Designing a nanobody against Bacillus FtsK

A surface that mixes arginines with exposed aromatic and aliphatic side chains poses two problems: a binder must accommodate positive charge and cover nonpolar surface within the same small area. Our target, the Bacillus DNA translocase FtsK (SpoIIIE), presents such a site, built mostly from helices. Every structure and effect on binding here is a prediction model's presumably reasonable guess, and none is measured.

Target sequence: MKKYEISFIVFLRRRTMEEKIKEYVDRIYEPVKEWVITRKIISTTMLQRRFRIGYTRAARIINRLEENNIIEPREGRGPRKVLANK

Starting nanobody: QVQLVQSGGGLVQAGGSLRLSCAASVRISSINVIGWYRQAPGKQRELVADIDSGGDTEYADSGKGRFTISRDNAKNTVYLQMNRLKPEDTAVYYCHAIVLRGGFGSAWGQGTQVTVSS

In silico complex, binder last:
Amino acid sequence: MKKYEISFIVFLRRRTMEEKIKEYVDRIYEPVKEWVITRKIISTTMLQRRFRIGYTRAARIINRLEENNIIEPREGRGPRKVLANK
Amino acid sequence: QVQLVQSGGGLVQAGGSLRLSCAASVRISSINVIGWYRQAPGKQRELVADIDSGGDTEYADSGKGRFTISRDNAKNTVYLQMNRLKPEDTAVYYCHAIVLRGGFGSAWGQGTQVTVSS
Repeated sequence: MKKYEISFIVFLRRRTMEEKIKEYVDRIYEPVKEWVITRKIISTTMLQRRFRIGYTRAARIINRLEENNIIEPREGRGPRKVLANK
Repeated sequence: QVQLVQSGGGLVQAGGSLRLSCAASVRISSINVIGWYRQAPGKQRELVADIDSGGDTEYADSGKGRFTISRDNAKNTVYLQMNRLKPEDTAVYYCHAIVLRGGFGSAWGQGTQVTVSS
């Protein structure tokens, strides 16, 4: 098998997995956000444990929460403060 | 769509106990997180307690040591046992479930009034 045939197959599998992750995150974002706004702090670990989701899905949810001003921007390591009224 | 039907609640004197019930239209084991929230007049809705599919519980400080969340898988019901009730516990109590499997999303119960007289 030629090197670029292997690379193309890996590329296709990665793209399909990314699309499936995006679709899943899009579907669960609002219910997960409803839970998040009841907390004082949030982290990827908390999302992973509570919803039994993998790191990539939890990280995408955290990024979207930040983009929507639901949680404070990253200023280091550790949990993020949940913003009231957002 | 998940339906949550609440029962229990009512008027009780300070120091008394109540048990709230929340019956779900789906198996409790399929619910990612289900719990109780309360809202007093003029206040924001706040967490009281919740329980996840693995049985892990979380309690707000206001009721810790007095309130116990539990579930009965056979009856598809989650309970909030409230002991040593105080007038400050007076509120409308809501159960809330998040079900990510099957695309159900989230649901709120209809609410039940708990009134604690001094």

Numbering is sequential along each chain, not by an antibody scheme, and residues belong to the binder unless marked as the target's. Initially, the CDR2 residues Asp50, Asp52, Asp56 and Glu58 form salt bridges among target Arg39, Arg49 and Arg50. In CDR3, Ile98 and Leu100 together cover target Ile28, Pro31, Trp35 and Phe51. Each design is made from, and compared with, the best so far, called the parent sequence.

1. Mutating Asn32 to Phe, Asp50 to Gln and Ser53 to Trp is expected to hurt greatly. Two peripheral residues in CDR1 and CDR2 become bulky, and the charge paired with target Arg39 and Arg50 disappears. No reliable pose emerges, and we cannot blame any one mutation.

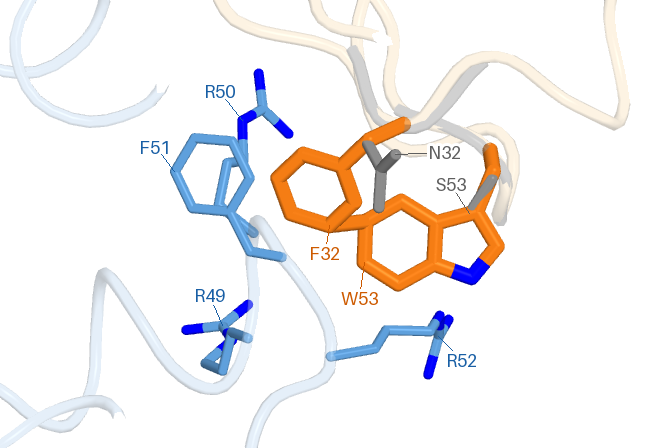
Ser53 to Trp and Asn32 to Phe, overlaid on the parent pose near target Arg50, Phe51 and Arg52, with old side chains gray, new ones orange and target residues blue. In every panel, a dashed line is a polar contact in that particular model; some don't hold up in repeat predictions, and the text doesn't count them.

2. Arg101 to Gln, in CDR3, is expected to make little difference. Neither side chain holds a lasting contact with the target, and the parent sequence stays.

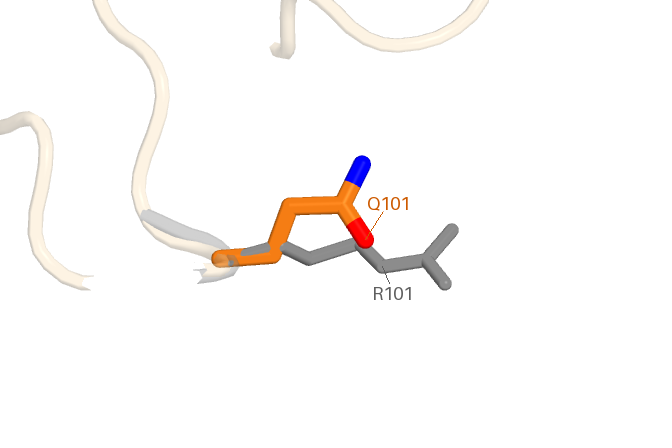
Arg101 to Gln, with no target residue near enough to draw.

3. In CDR2, Asp52 to Tyr is expected to help. Aspartate forms a salt bridge with target Arg50. Tyrosine still lies against that arginine, but also touches target Trp35 and hydrogen bonds to target Trp35 and Arg39. Nearby, Asp50 loses its bonds to target Trp35 and Arg50, while Asp56 gains a salt bridge to the latter. The reach of a ring tipped with a hydroxyl plausibly outweighs the lost charge. Tyr52 enters the parent sequence.

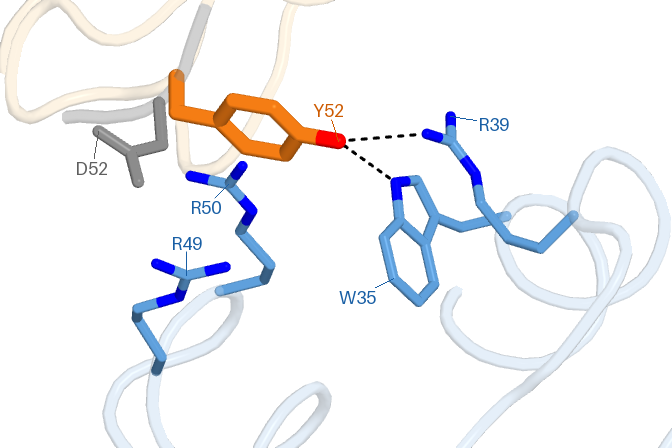
Asp52 to Tyr beside target Trp35, Arg39, Arg49 and Arg50.

4. Val33 to Thr, in CDR1, is expected to hurt. Threonine keeps valine's contact with target Trp35 and adds a hydrogen bond to target Arg50. However, Tyr52 loses both hydrogen bonds and its packing against target Trp35, which apparently costs more than the gains here and elsewhere repay.

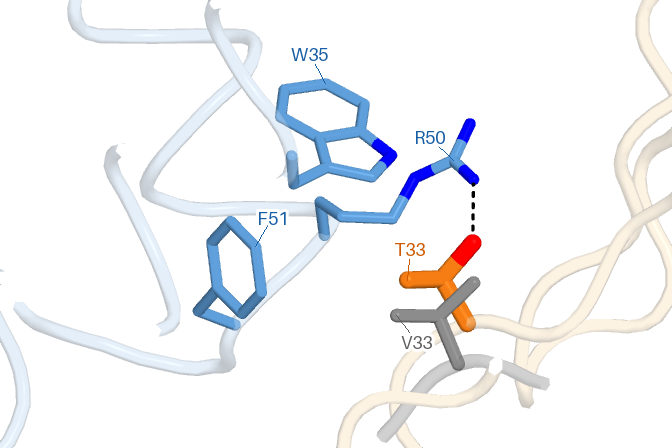
Val33 to Thr beside target Trp35, Arg50 and Phe51.

5. Together, Asp56 to Ser, Arg101 to Gln and Gly105 to Leu are expected to hurt badly. Serine cannot keep the salt bridge from Asp56 to target Arg50, which may contribute, but without a trustworthy pose the cause stays open.

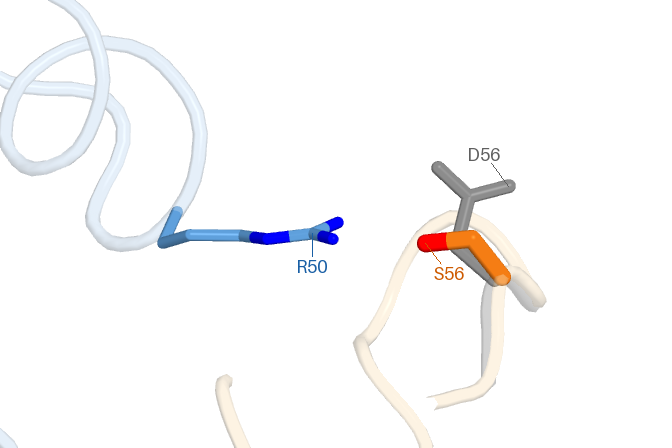
Asp56 to Ser, overlaid on the parent pose near target Arg50.

6. Combining Tyr52 to Pro, Glu58 to Arg and Ser106 to Tyr is expected to hurt severely, and the binder cannot be placed with confidence. The parent uses all three side chains, with Ser106 hydrogen bonding to target Glu34. Repulsion is one suspect, since a positive charge replaces the acid facing target Arg39 and Arg50.

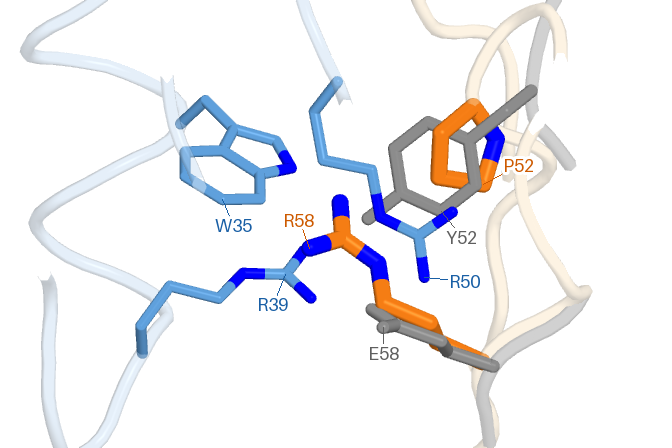
Tyr52 to Pro and Glu58 to Arg, overlaid on the parent pose near target Trp35, Arg39 and Arg50.

7. On its own, Gly105 to Leu in CDR3 is expected to hurt. Glycine only grazes target Pro31, whereas leucine rests against target Arg27 and Pro31. The added packing does not explain the outcome.

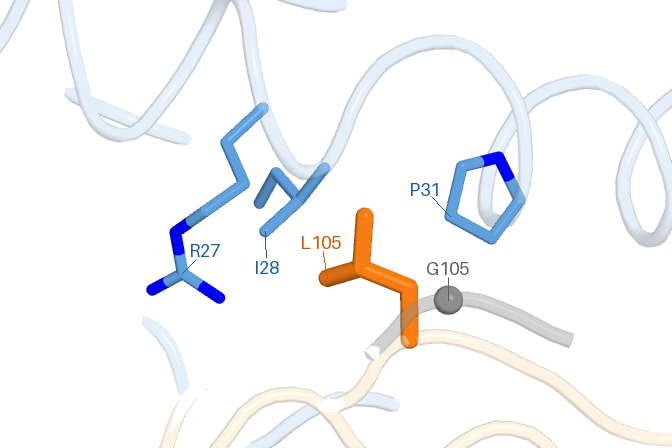
Gly105 to Leu beside target Arg27, Ile28 and Pro31.

8. A design with Tyr52 to Asp, Asp56 to Ser and Arg101 to Gly is expected to hurt. Asp52 and Asp50 regain salt bridges to target Arg50, while Ser56 offers it only a backbone hydrogen bond. Position 101 remains unengaged. Losing the tyrosine's contacts is a likely contributor, given design 3.

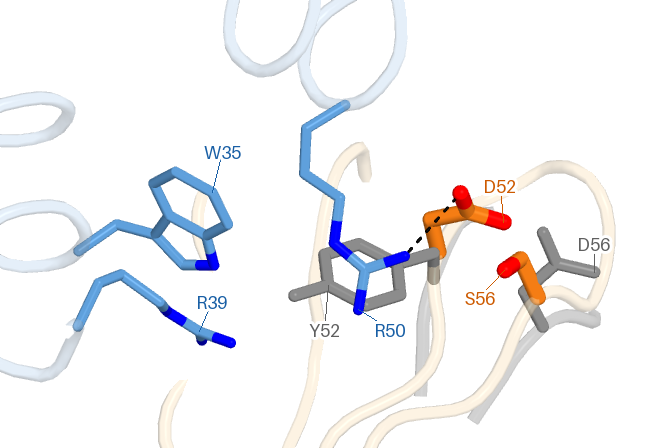
Tyr52 to Asp and Asp56 to Ser beside target Trp35, Arg39 and Arg50.

9. Tyr52 to Val is expected to hurt greatly, leaving no dependable pose. Valine has neither the ring nor the hydroxyl that engage target Trp35 and Arg39, so nonpolar character alone seems insufficient here.

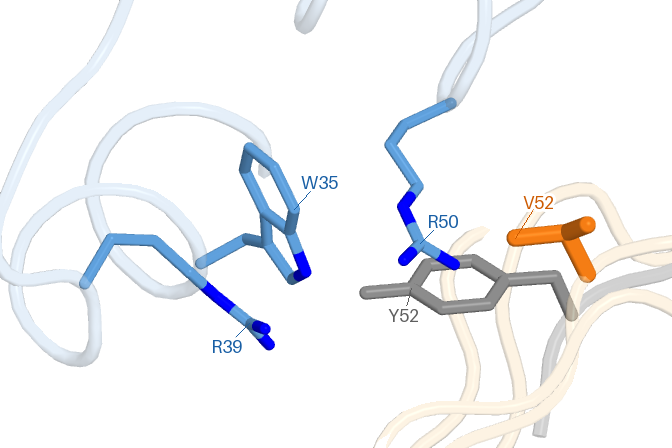
Tyr52 to Val beside target Trp35, Arg39 and Arg50.

10. Asp50 to Lys, Tyr52 to Phe and Gly103 to Thr are jointly expected to hurt badly. Lysine reverses the charge paired with target Arg39, phenylalanine lacks the hydrogen-bonding hydroxyl, and threonine enlarges a residue that skims target Arg27. No convincing complex results, and these effects cannot be separated.

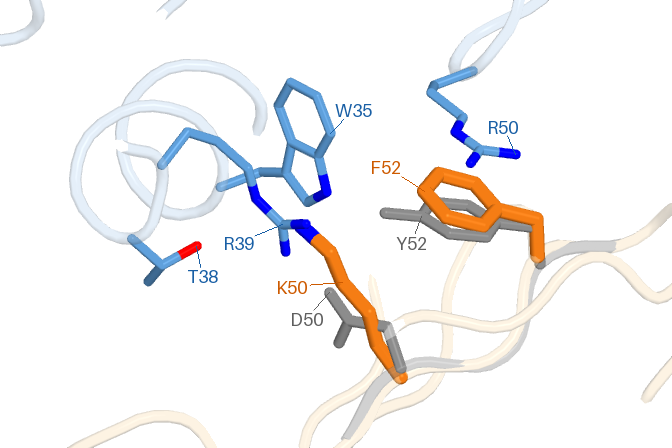
Tyr52 to Phe and Asp50 to Lys, overlaid on the parent pose near target Trp35, Thr38, Arg39 and Arg50.

11. Within CDR3, combining Val99 to Asn, Arg101 to Gln and Gly105 to Leu is expected to help. Unlike the unengaged arginine, Gln101 lies against target Arg52, hydrogen bonds to it, and also bonds to the backbone of target Phe51 and Arg52. An amide suits this role because it both donates and accepts hydrogen bonds. Leu105 covers target Arg27 and Pro31, and Ser30 and Asn32 gain hydrogen bonds, although Ile98 leaves target Trp35. Position 99 makes no lasting contact either way. Since neither Gln101 nor Leu105 is favored singly in earlier designs, Asn99 may reshape the loop, but no design isolates it. All three enter the parent sequence.

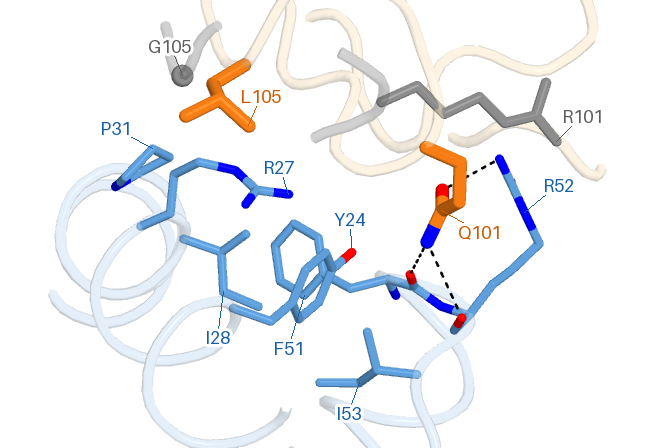
Arg101 to Gln and Gly105 to Leu among target residues including Arg27, Pro31, Phe51 and Arg52.

12. In CDR1, Asn32 to Trp is expected to hurt severely. Asparagine hydrogen bonds to the backbone of target Phe51. Tryptophan touches target Trp35 and Phe51 but loses that bond, and the binder shifts, breaking contacts at Ser30, Val33 and framework Leu47. The large ring probably does not fit the original arrangement.

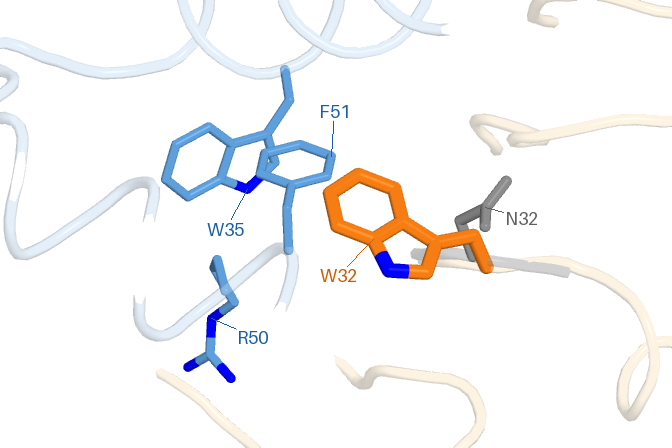
Asn32 to Trp near target Trp35, Arg50 and Phe51, with the parent overlaid on the new pose.

13. Mutating Tyr52 to Asp, Asp56 to Ser and Thr57 to Ala is expected to hurt. Asp52 pairs with target Arg50, but the tyrosine's hydrogen bonds go, along with both salt bridges of Asp56 and one of Glu58. This looks like a poor trade. Position 57 has no stable contact before or after.

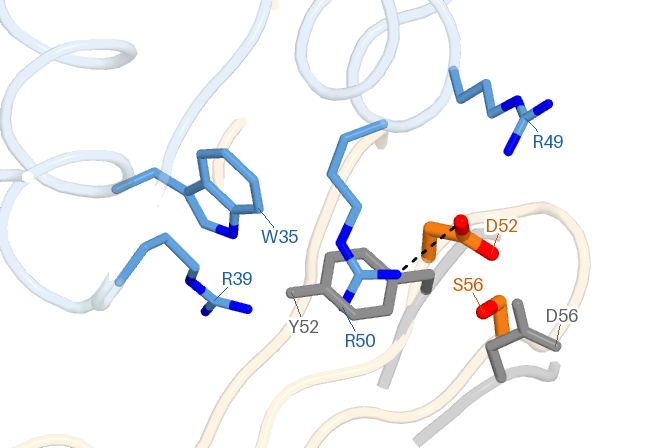
Tyr52 to Asp and Asp56 to Ser beside target Trp35, Arg39, Arg49 and Arg50.

14. Ser30 to Thr, in CDR1, is expected to leave binding about the same. Both residues make a backbone hydrogen bond to target Arg52, so the extra methyl group presumably matters little. The parent sequence keeps serine.

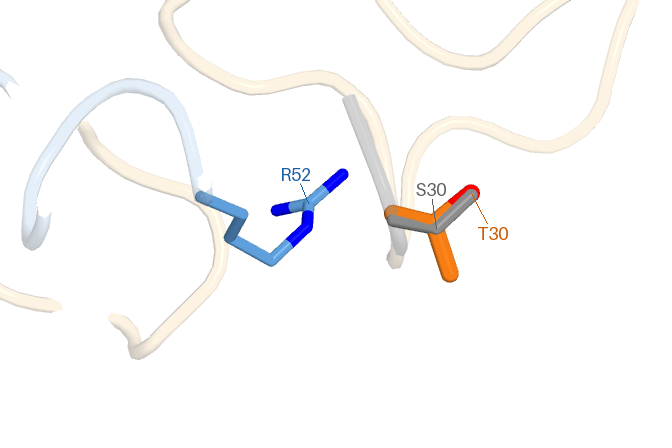
Ser30 to Thr beside target Arg52.

15. Tyr52 to Gly is expected to hurt. Glycine gives up the contacts with target Trp35 and Arg39 and hardly reaches target Arg50. Asp50 recovers its bonds to target Trp35 and Arg50, perhaps cushioning the loss. The contacts do not establish why valine fares worse in design 9, which has a different parent.

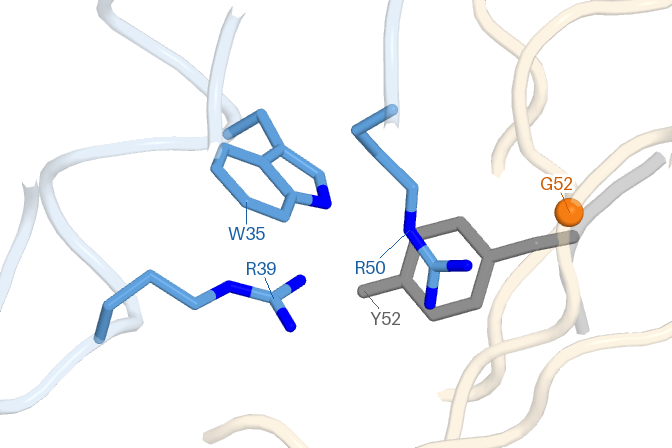
Tyr52 to Gly beside target Trp35, Arg39 and Arg50.

16. Taken together, Asn32 to Gln, Tyr52 to Lys and Leu105 to Phe are expected to hurt greatly. They lengthen the amide bonded to target Phe51, bring positive charge near target Arg39 and Arg50, and add bulk near target Pro31. Any could contribute, and the pose is too uncertain to say more.

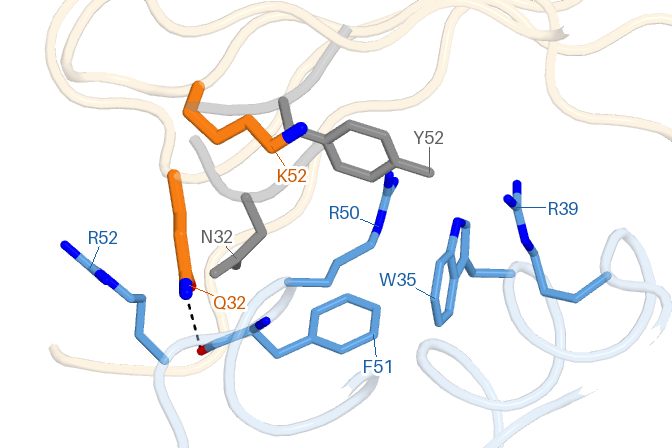
Asn32 to Gln and Tyr52 to Lys beside target Trp35, Arg39, Arg50, Phe51 and Arg52.

17. By itself, Tyr52 to Asp is expected to hurt badly. Salt bridges from Asp52 and Asp50 to target Arg50 return, but position 52 loses target Trp35 and Arg39. Ser30 and Gln101 also lose contacts with target Arg52, suggesting that the tyrosine steadies the other loops on the target. The contacts do not clearly explain why design 13, which includes this mutation, suffers less.

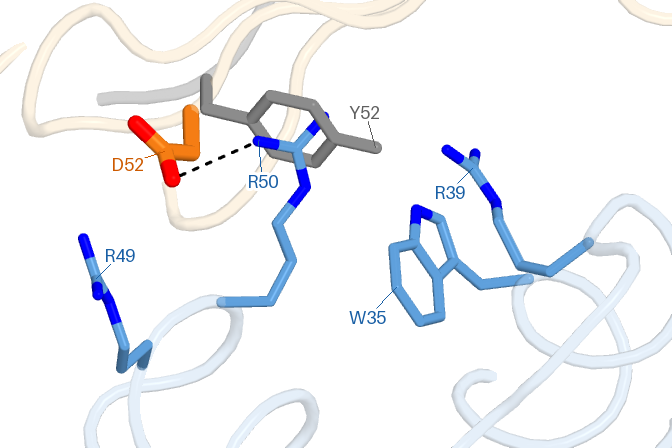
Tyr52 to Asp beside target Trp35, Arg39, Arg49 and Arg50.

The best overall is design 11, carrying Asp52 to Tyr, Val99 to Asn, Arg101 to Gln and Gly105 to Leu. Its interface is confidently modelled, and it is predicted to be far better than the starting nanobody.

Final sequence: QVQLVQSGGGLVQAGGSLRLSCAASVRISSINVIGWYRQAPGKQRELVADIYSGGDTEYADSGKGRFTISRDNAKNTVYLQMNRLKPEDTAVYYCHAINLQGGFLSAWGQGTQVTVSS

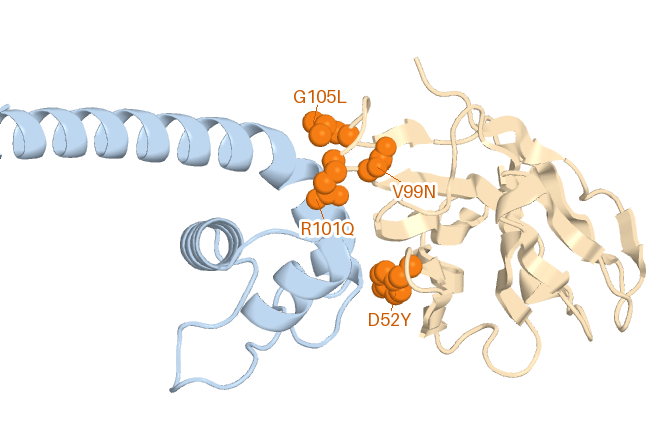
The final complex, with the target pale blue, the binder pale orange and side chains that differ from the start as orange spheres.

What does this target want? The predictions favor tyrosine at binder position 52, where one side chain engages target Trp35, Arg39 and Arg50. Around it, they favor keeping acids at 50, 56 and 58 opposite the target's arginines, although none of these is mutated alone. Nonpolar Val33 meets target Trp35, while Ile98 and Leu100 cover target Ile28, Pro31 and Phe51. The amides Asn32 and Gln101 bond to the target backbone around Phe51, with Gln101 favored as part of a set with Asn99 and Leu105.

The predictions argue against replacing Tyr52, putting a large ring at 32 or making 33 polar, and more tentatively against positive charge at 50, 52 or 58. They favor a new contact most when the surrounding network largely survives it.